# Recognition of a Kutzneria zinc finger protein by a minibinder

The target was a zinc finger protein from Kutzneria. Its site combined loops with strand and helix residues, presenting both nonpolar and charged side chains to a helical binder of 76 residues.

Target sequence: MPAATWWPSVVQGHVMHLPETVAGRPRTIRHSGGEAIVAVCRSWVRPPAGEAAGEHCPDCVEVASALAP

Starting binder: SEFERFLEEKERELKRRFERALKERDLDKLENAFESIVGQRARKAARISPELLELVDKQNIKLFDLFKKYKEAIEN

Folding the sequences together gives this model.
Amino acid sequence: MPAATWWPSVVQGHVMHLPETVAGRPRTIRHSGGEAIVAVCRSWVRPPAGEAAGEHCPDCVEVASALAP
Amino acid sequence: SEFERFLEEKERELKRRFERALKERDLDKLENAFESIVGQRARKAARISPELLELVDKQNIKLFDLFKKYKEAIEN
């Protein structure tokens, strides 16, 4: 259920990433098309629009592993 | 600097891969190129400083705009 929230890439929708959070909120960056949500691997993601499934980004997995106590 | 040279080389590689993907009309190749180059630049920056990560984040805006142009060209 938890906690780790895997969101699809805006570029490769079948690749899931972990959004970077700042003060409990997803980190955003402003671009010409609006705001994008940035993953810990610096790829861009969007909230899932229903059932999102796909492979986990290896860079995000590595970052998450490094943060685990 | 060496890091600036690295970023420039990766941007040139990105553009070359985008051109190939366009020529082949291969959207998967376009997407793979974008994600691969973004990841490589981010990993290198992260090993150096948070300030360089922020620079990469800003530069990714331009790379994404370029990606969208190539994607539209492949799709149309």
């Amino acid at each position: 259920m938890p906690a780790a929230t895997w969101w699809p890439s805006v570029v490769q929708g079948h690749v899931m990433h972990l959004p970077e959070t700042v003060a409990g909120r997803p980190r955003t960056i402003r671009h010409s098309g609006g705001e994008a949500i940035v993953a810990v691997c610096r790829s861009w993601v969007r909230p899932p629009a229903g059932e999102a499934a796909g492979e986990h980004c290896p860079d995000c997995v590595e970052v998450a592993s490094a943060l685990a106590p | 600097s060496e890091f600036e040279r690295f970023l420039e080389e990766k941007e040139r590689e990105l553009k070359r891969r985008f051109e190939r993907a366009l020529k082949e009309r291969d959207l998967d190749k376009l997407e793979n190129a974008f994600e691969s180059i973004v990841g490589q630049r981010a990993r290198k920056a992260a090993r150096i400083s948070p300030e360089l990560l922020e620079l990469v984040d800003k530069q990714n805006i331009k790379l994404f705009d370029l990606f969208k142009k190539y994607k539209e060209a492949i799709e149309n």

All structures and effects described here were predicted by a model, and none was verified by experiment. Each mutant was made from the template, meaning the best binder up to that point, and its changes were discarded unless stated otherwise.

## 1. Gln40 to Glu

Gln40, in the binder's second helix, had no stable target contact. With Glu, the predicted hold was much looser. Glu40 also found no partner, but contacts shifted elsewhere, and binder Asp57 lost its salt bridge to target Arg42. The added charge may have acted indirectly.

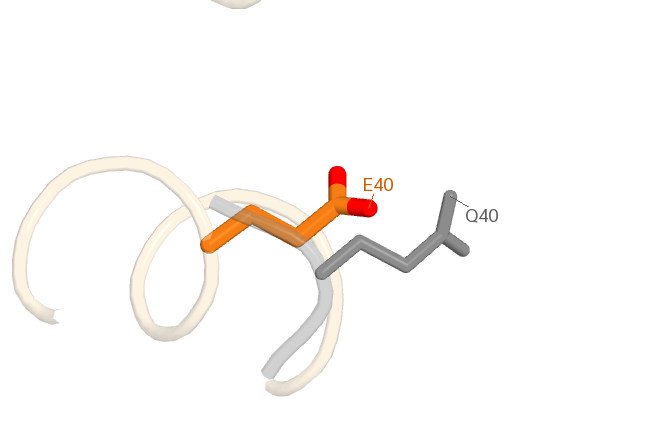
Gln40 to Glu, old side chain gray and new orange, with no target residue (blue in other close-ups) near enough to draw. Only one of the repeated predictions is pictured each time, with dashes for its possible hydrogen bonds; a bond that most other predictions lack is treated as absent in the text.

## 2. Lys58 to Glu

Lys58, in the third helix, grazed target Ile29. Following the change, the complex showed impaired predicted binding. Glu58 made no lasting contact; placing another acid beside binder Asp57 may have been unfavorable.

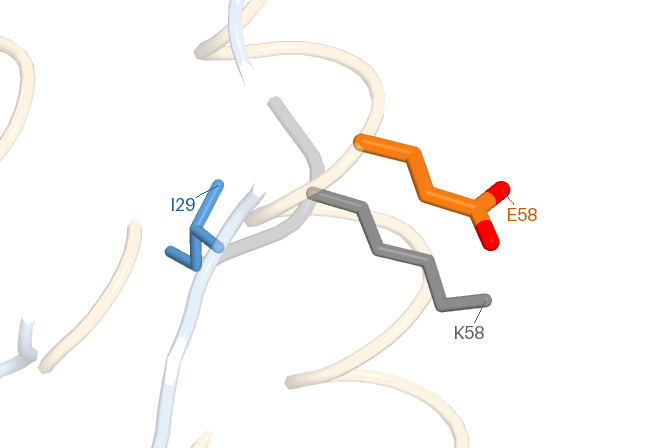
Lys58 to Glu, with target Ile29.

## 3. Glu35 to Trp

Glu35, in the second helix, hydrogen-bonded to target Ser9 and Ser43 and lay against Val11 and Gln12. Modelled binding with Trp was far worse than the template's. No reliable pose emerged; the bulky indole probably could not replace a carboxylate accepting bonds from serines.

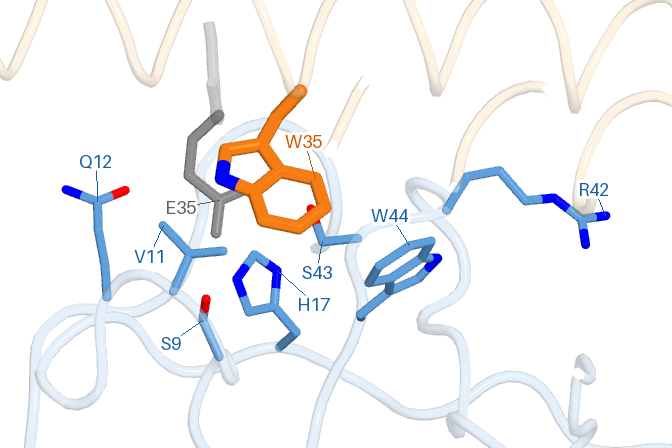
Glu35 to Trp, with target Ser9, Val11, Gln12 and Ser43.

## 4. Asp57 to Tyr

Asp57, in the third helix, formed salt bridges with target Arg27 and Arg42. With Tyr there, binding was expected to be severely compromised. The binder could not be placed confidently, plausibly because a neutral ring cannot balance the arginines' charge.

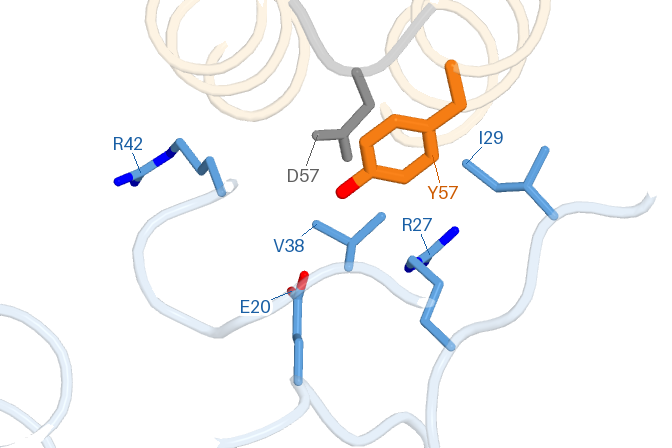
Asp57 to Tyr, with target Arg27, Ile29 and Arg42.

## 5. Lys58 to Arg and Asp65 to Asn

Lys58 brushed target Ile29, while Asp65, further along the third helix, hydrogen-bonded to target Ser32. The model suggested that the pair greatly hindered recognition. Both changes were chemically modest, and without a dependable pose neither could be singled out.

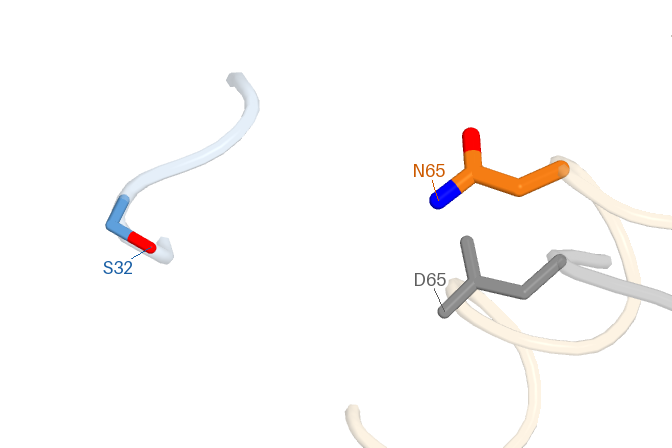
Asp65 to Asn, with target Ser32.

## 6. Ile61 to Leu and Asp65 to Val

Ile61, in the third helix, nestled against target Ile29, His31 and Trp44, and Asp65 bonded to target Ser32. Relative to the template, predicted binding deteriorated sharply. The pose was uncertain. Leu branches differently and Val's side chain cannot hydrogen-bond, so either could have contributed.

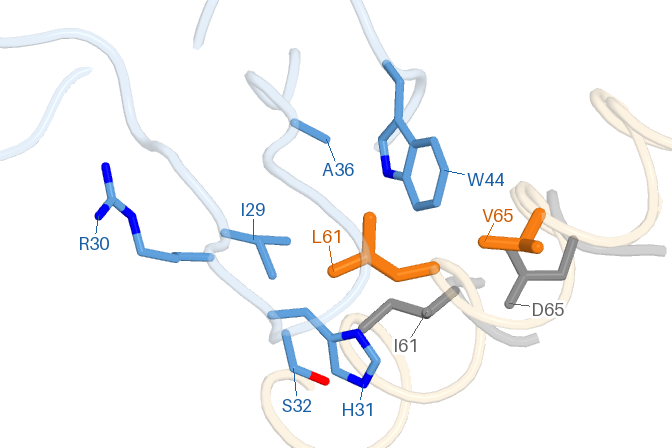
Ile61 to Leu and Asp65 to Val, with target Ile29, His31, Ser32 and Trp44.

## 7. Asp57 to Trp

Asp57 paired with target Arg27 and Arg42. With Trp, the computed hold was much looser. No trustworthy arrangement resulted. Aromatic rings can stack on arginine, but that apparently could not replace charge pairing here.

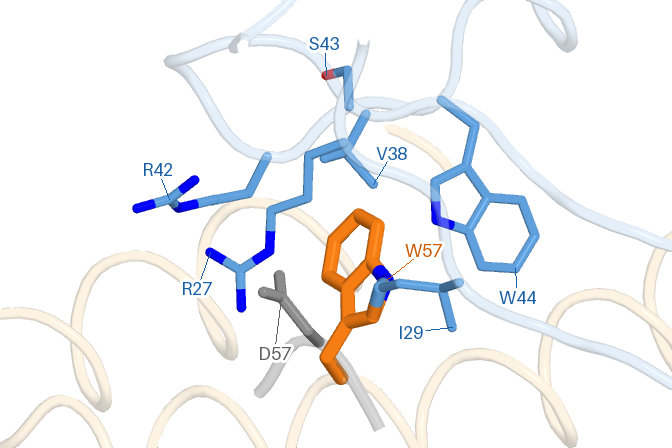
Asp57 to Trp, with target Arg27, Arg42 and Trp44.

## 8. Asp57 to Gln and Asn60 to Val

Asp57 bridged the same arginines, and Asn60, a turn away, lightly touched target Arg42 and Trp44. Following both changes, modelled binding was greatly impaired. The pose was unresolved. Lost charge again offered an explanation, although Val60 may have shared responsibility.

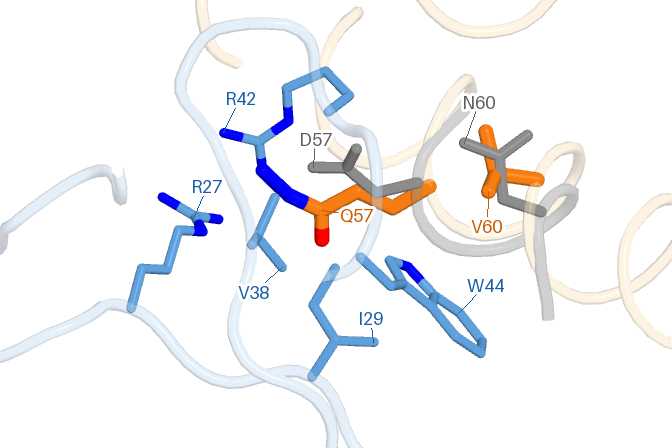
Asp57 to Gln and Asn60 to Val, with target Arg27, Arg42 and Trp44.

## 9. Glu35 to Tyr

Glu35 linked target Ser9 and Ser43. Predicted binding with Tyr fell far below the template's. No contacts could be assigned reliably; despite its hydroxyl, the rigid ring was probably a poor substitute for a flexible acid.

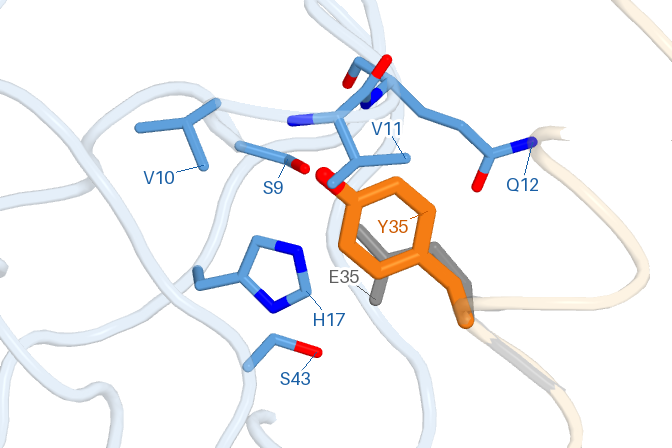
Glu35 to Tyr, laid onto the template's pose, with target Ser9, Val11, Gln12 and Ser43.

## 10. Arg43 to Gly and Asp57 to Tyr

Binder Arg43, in the second helix, formed a salt bridge with target Asp59, as Asp57 did with target Arg27 and Arg42. Together, the changes were expected to compromise binding severely. No convincing pose remained, perhaps because both charged anchors were gone. Tyr57 had fared badly alone, leaving glycine's share unknown.

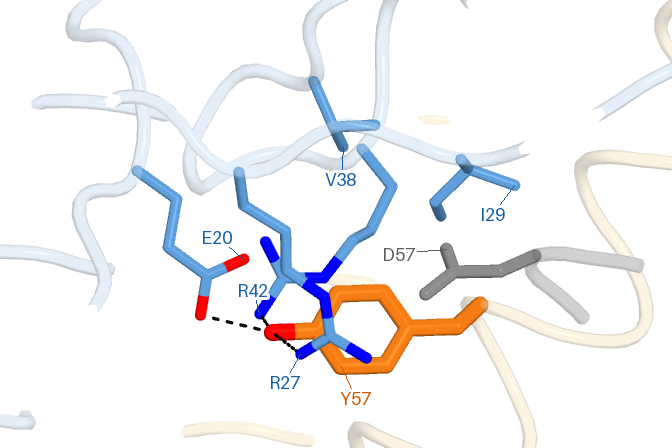
Asp57 to Tyr, with target Glu20, Arg27 and Arg42.

## 11. Ile61 to Val

Ile61 rested on target Ile29, His31 and Trp44. The model suggested that Val hindered recognition. Val61 kept the two rings but lost Ile29, so the missing carbon probably helped span this patch.

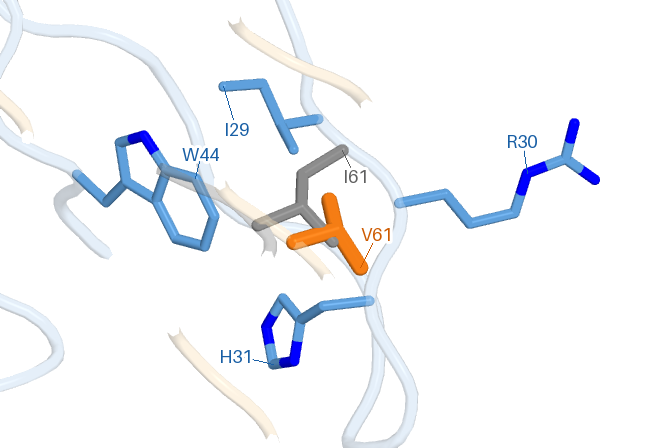
Ile61 to Val, with target Ile29, His31 and Trp44.

## 12. Phe64 to Leu

Phe64, in the third helix, covered target Val10, Val11 and Trp44. With Leu, computed binding deteriorated greatly. The binder's placement became uncertain, suggesting that this nonpolar surface needed the breadth of an aromatic ring.

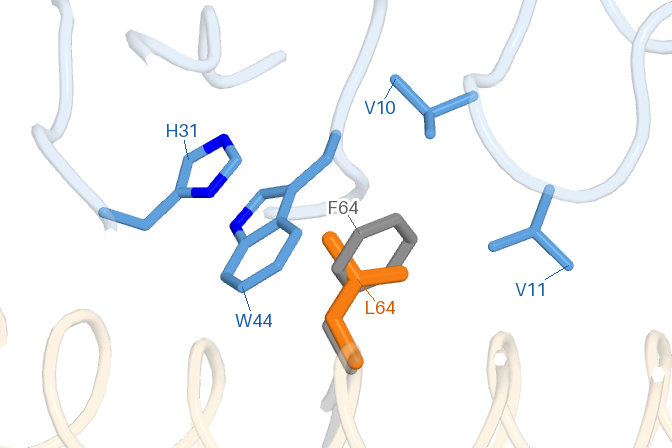
Phe64 to Leu, with target Val10, Val11 and Trp44.

## 13. Asp28 to Glu and Ala46 to Val

Neither residue, at opposite ends of the second helix, touched the target consistently. With both changes the predicted hold was tighter, and this mutant became the template. Val46 met Val63, Ala66 and Leu67 on a target helix, while Glu28 skimmed target Gln12. The new nonpolar packing probably outweighed losses elsewhere, including binder Glu35's bond to target Ser43, though neither change was tested alone.

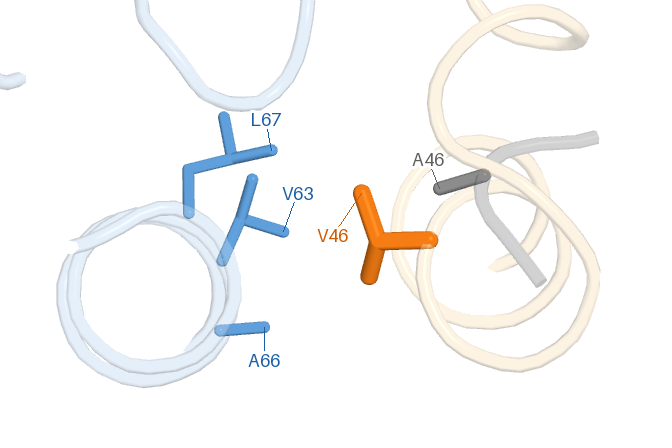
Ala46 to Val, with target Val63, Ala66 and Leu67.

## 14. Glu35 to Met and Ala42 to Leu

Glu35 still bonded to target Ser9, and binder Ala42, on the same helix, touched target Cys41. Following the changes, the complex showed greatly impaired predicted binding. Met35 stayed against target Val11 and Gln12 but lost the hydrogen bond. Leu42 additionally reached target Val63, while binder Arg43 lost a salt bridge to target Glu62. Trading polar contacts for bulk seemed costly, whichever change was responsible.

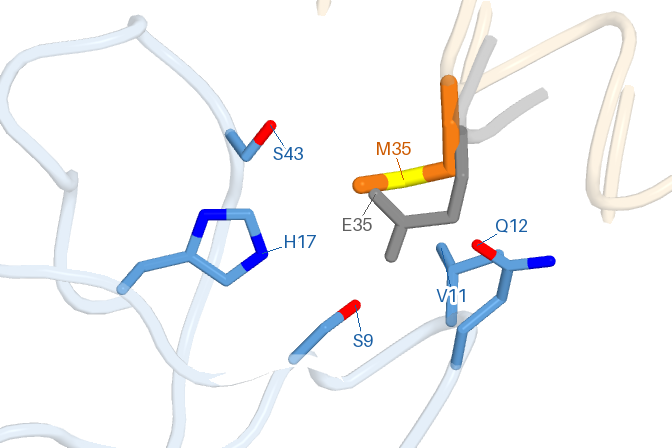
Glu35 to Met, with target Ser9, Val11 and Gln12.

## 15. Arg41 to Lys

Binder Arg41, in the second helix, had no persistent target partner. Modelled binding with Lys was far better than the template's, and the change was carried forward. Lys41 also lacked a partner, but binder Glu35 regained target Ser43, and binder Val38 and Ala42 settled against target Arg42, whose backbone lost a bond to binder Asn60. The helix may have seated better, although the contacts did not reveal why.

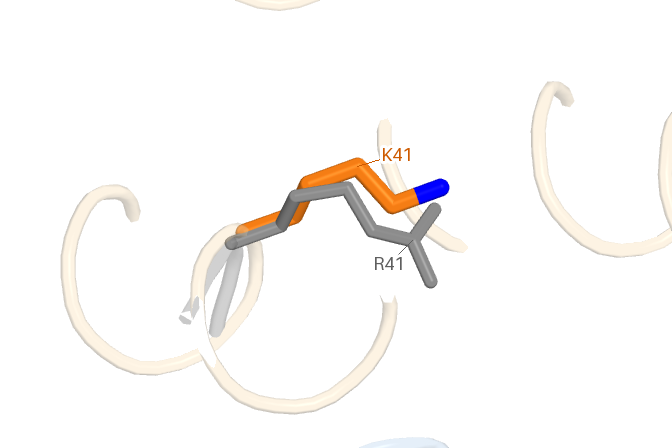
Arg41 to Lys, with no target residue near enough to draw.

## 16. Asp57 to Glu

In this template, Asp57 paired only with target Arg42. Lengthening it to Glu was expected to compromise binding. Glu57 bridged both target Arg27 and Arg42 but approached target Glu20, and binder Val38 and Ala42 lost their contacts with Arg42. Repulsion and disturbed packing probably outweighed the extra bridge.

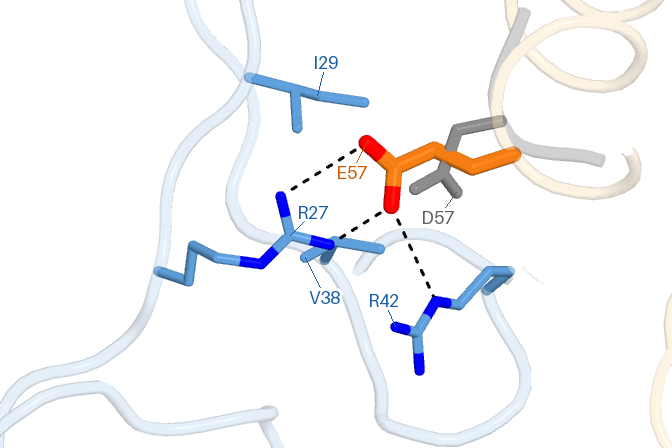
Asp57 to Glu, with target Arg27, Ile29 and Arg42.

## 17. Val56 to Lys

Val56, in the third helix, lay against target Arg42. With Lys, predicted binding deteriorated sharply. Lys56 kept that contact, but binder Glu35 lost target Val11 and Ser43. A positive charge beside arginine may have unsettled the interface, despite new hydrogen bonds elsewhere.

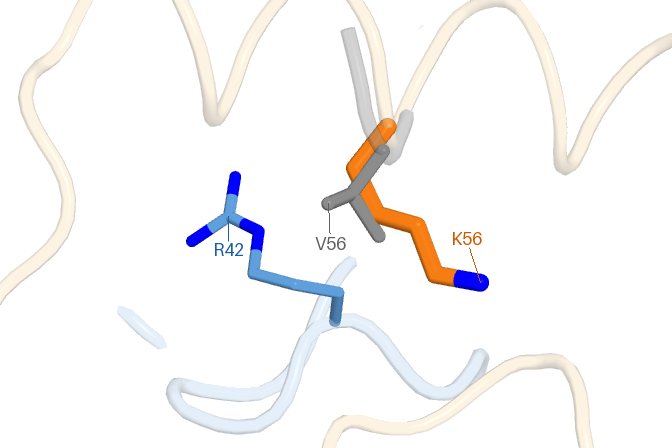
Val56 to Lys, with target Arg42.

## What the target favored

The best design was mutant 15, carrying Asp28 to Glu, Arg41 to Lys and Ala46 to Val. It was predicted to bind far better than the starting binder, with a confidently modelled interface.

Final binder: SEFERFLEEKERELKRRFERALKERDLEKLENAFESIVGQKARKAVRISPELLELVDKQNIKLFDLFKKYKEAIEN

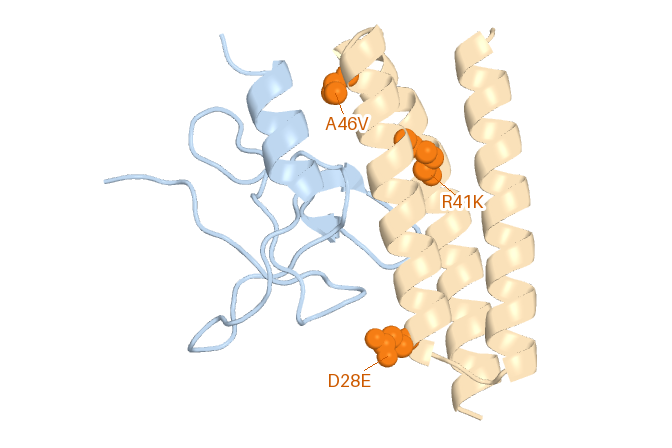
The final complex, target pale blue and binder pale orange, with side chains that differ from the start as orange spheres.

The predictions favored a nonpolar core: Ile at binder position 61, spanning target Ile29, His31 and Trp44, and an aromatic Phe at 64, against target Val11 and Trp44. Binder Val46 extended the packing to the target's helix, and Lys was preferred to Arg at 41, apparently indirectly.

Around this core, they favored matched polar groups: binder Glu35 for target Ser9 and Ser43, the short acid Asp57 for target Arg42 and, less certainly, Arg43 for target Asp59 and Glu62 and Asp65 for target Ser32. They argued against aromatic rings at binder positions 35 and 57, a longer acid at 57, smaller side chains at 61 and 64, Glu at 40 or 58, and a positive charge at 56 beside target Arg42.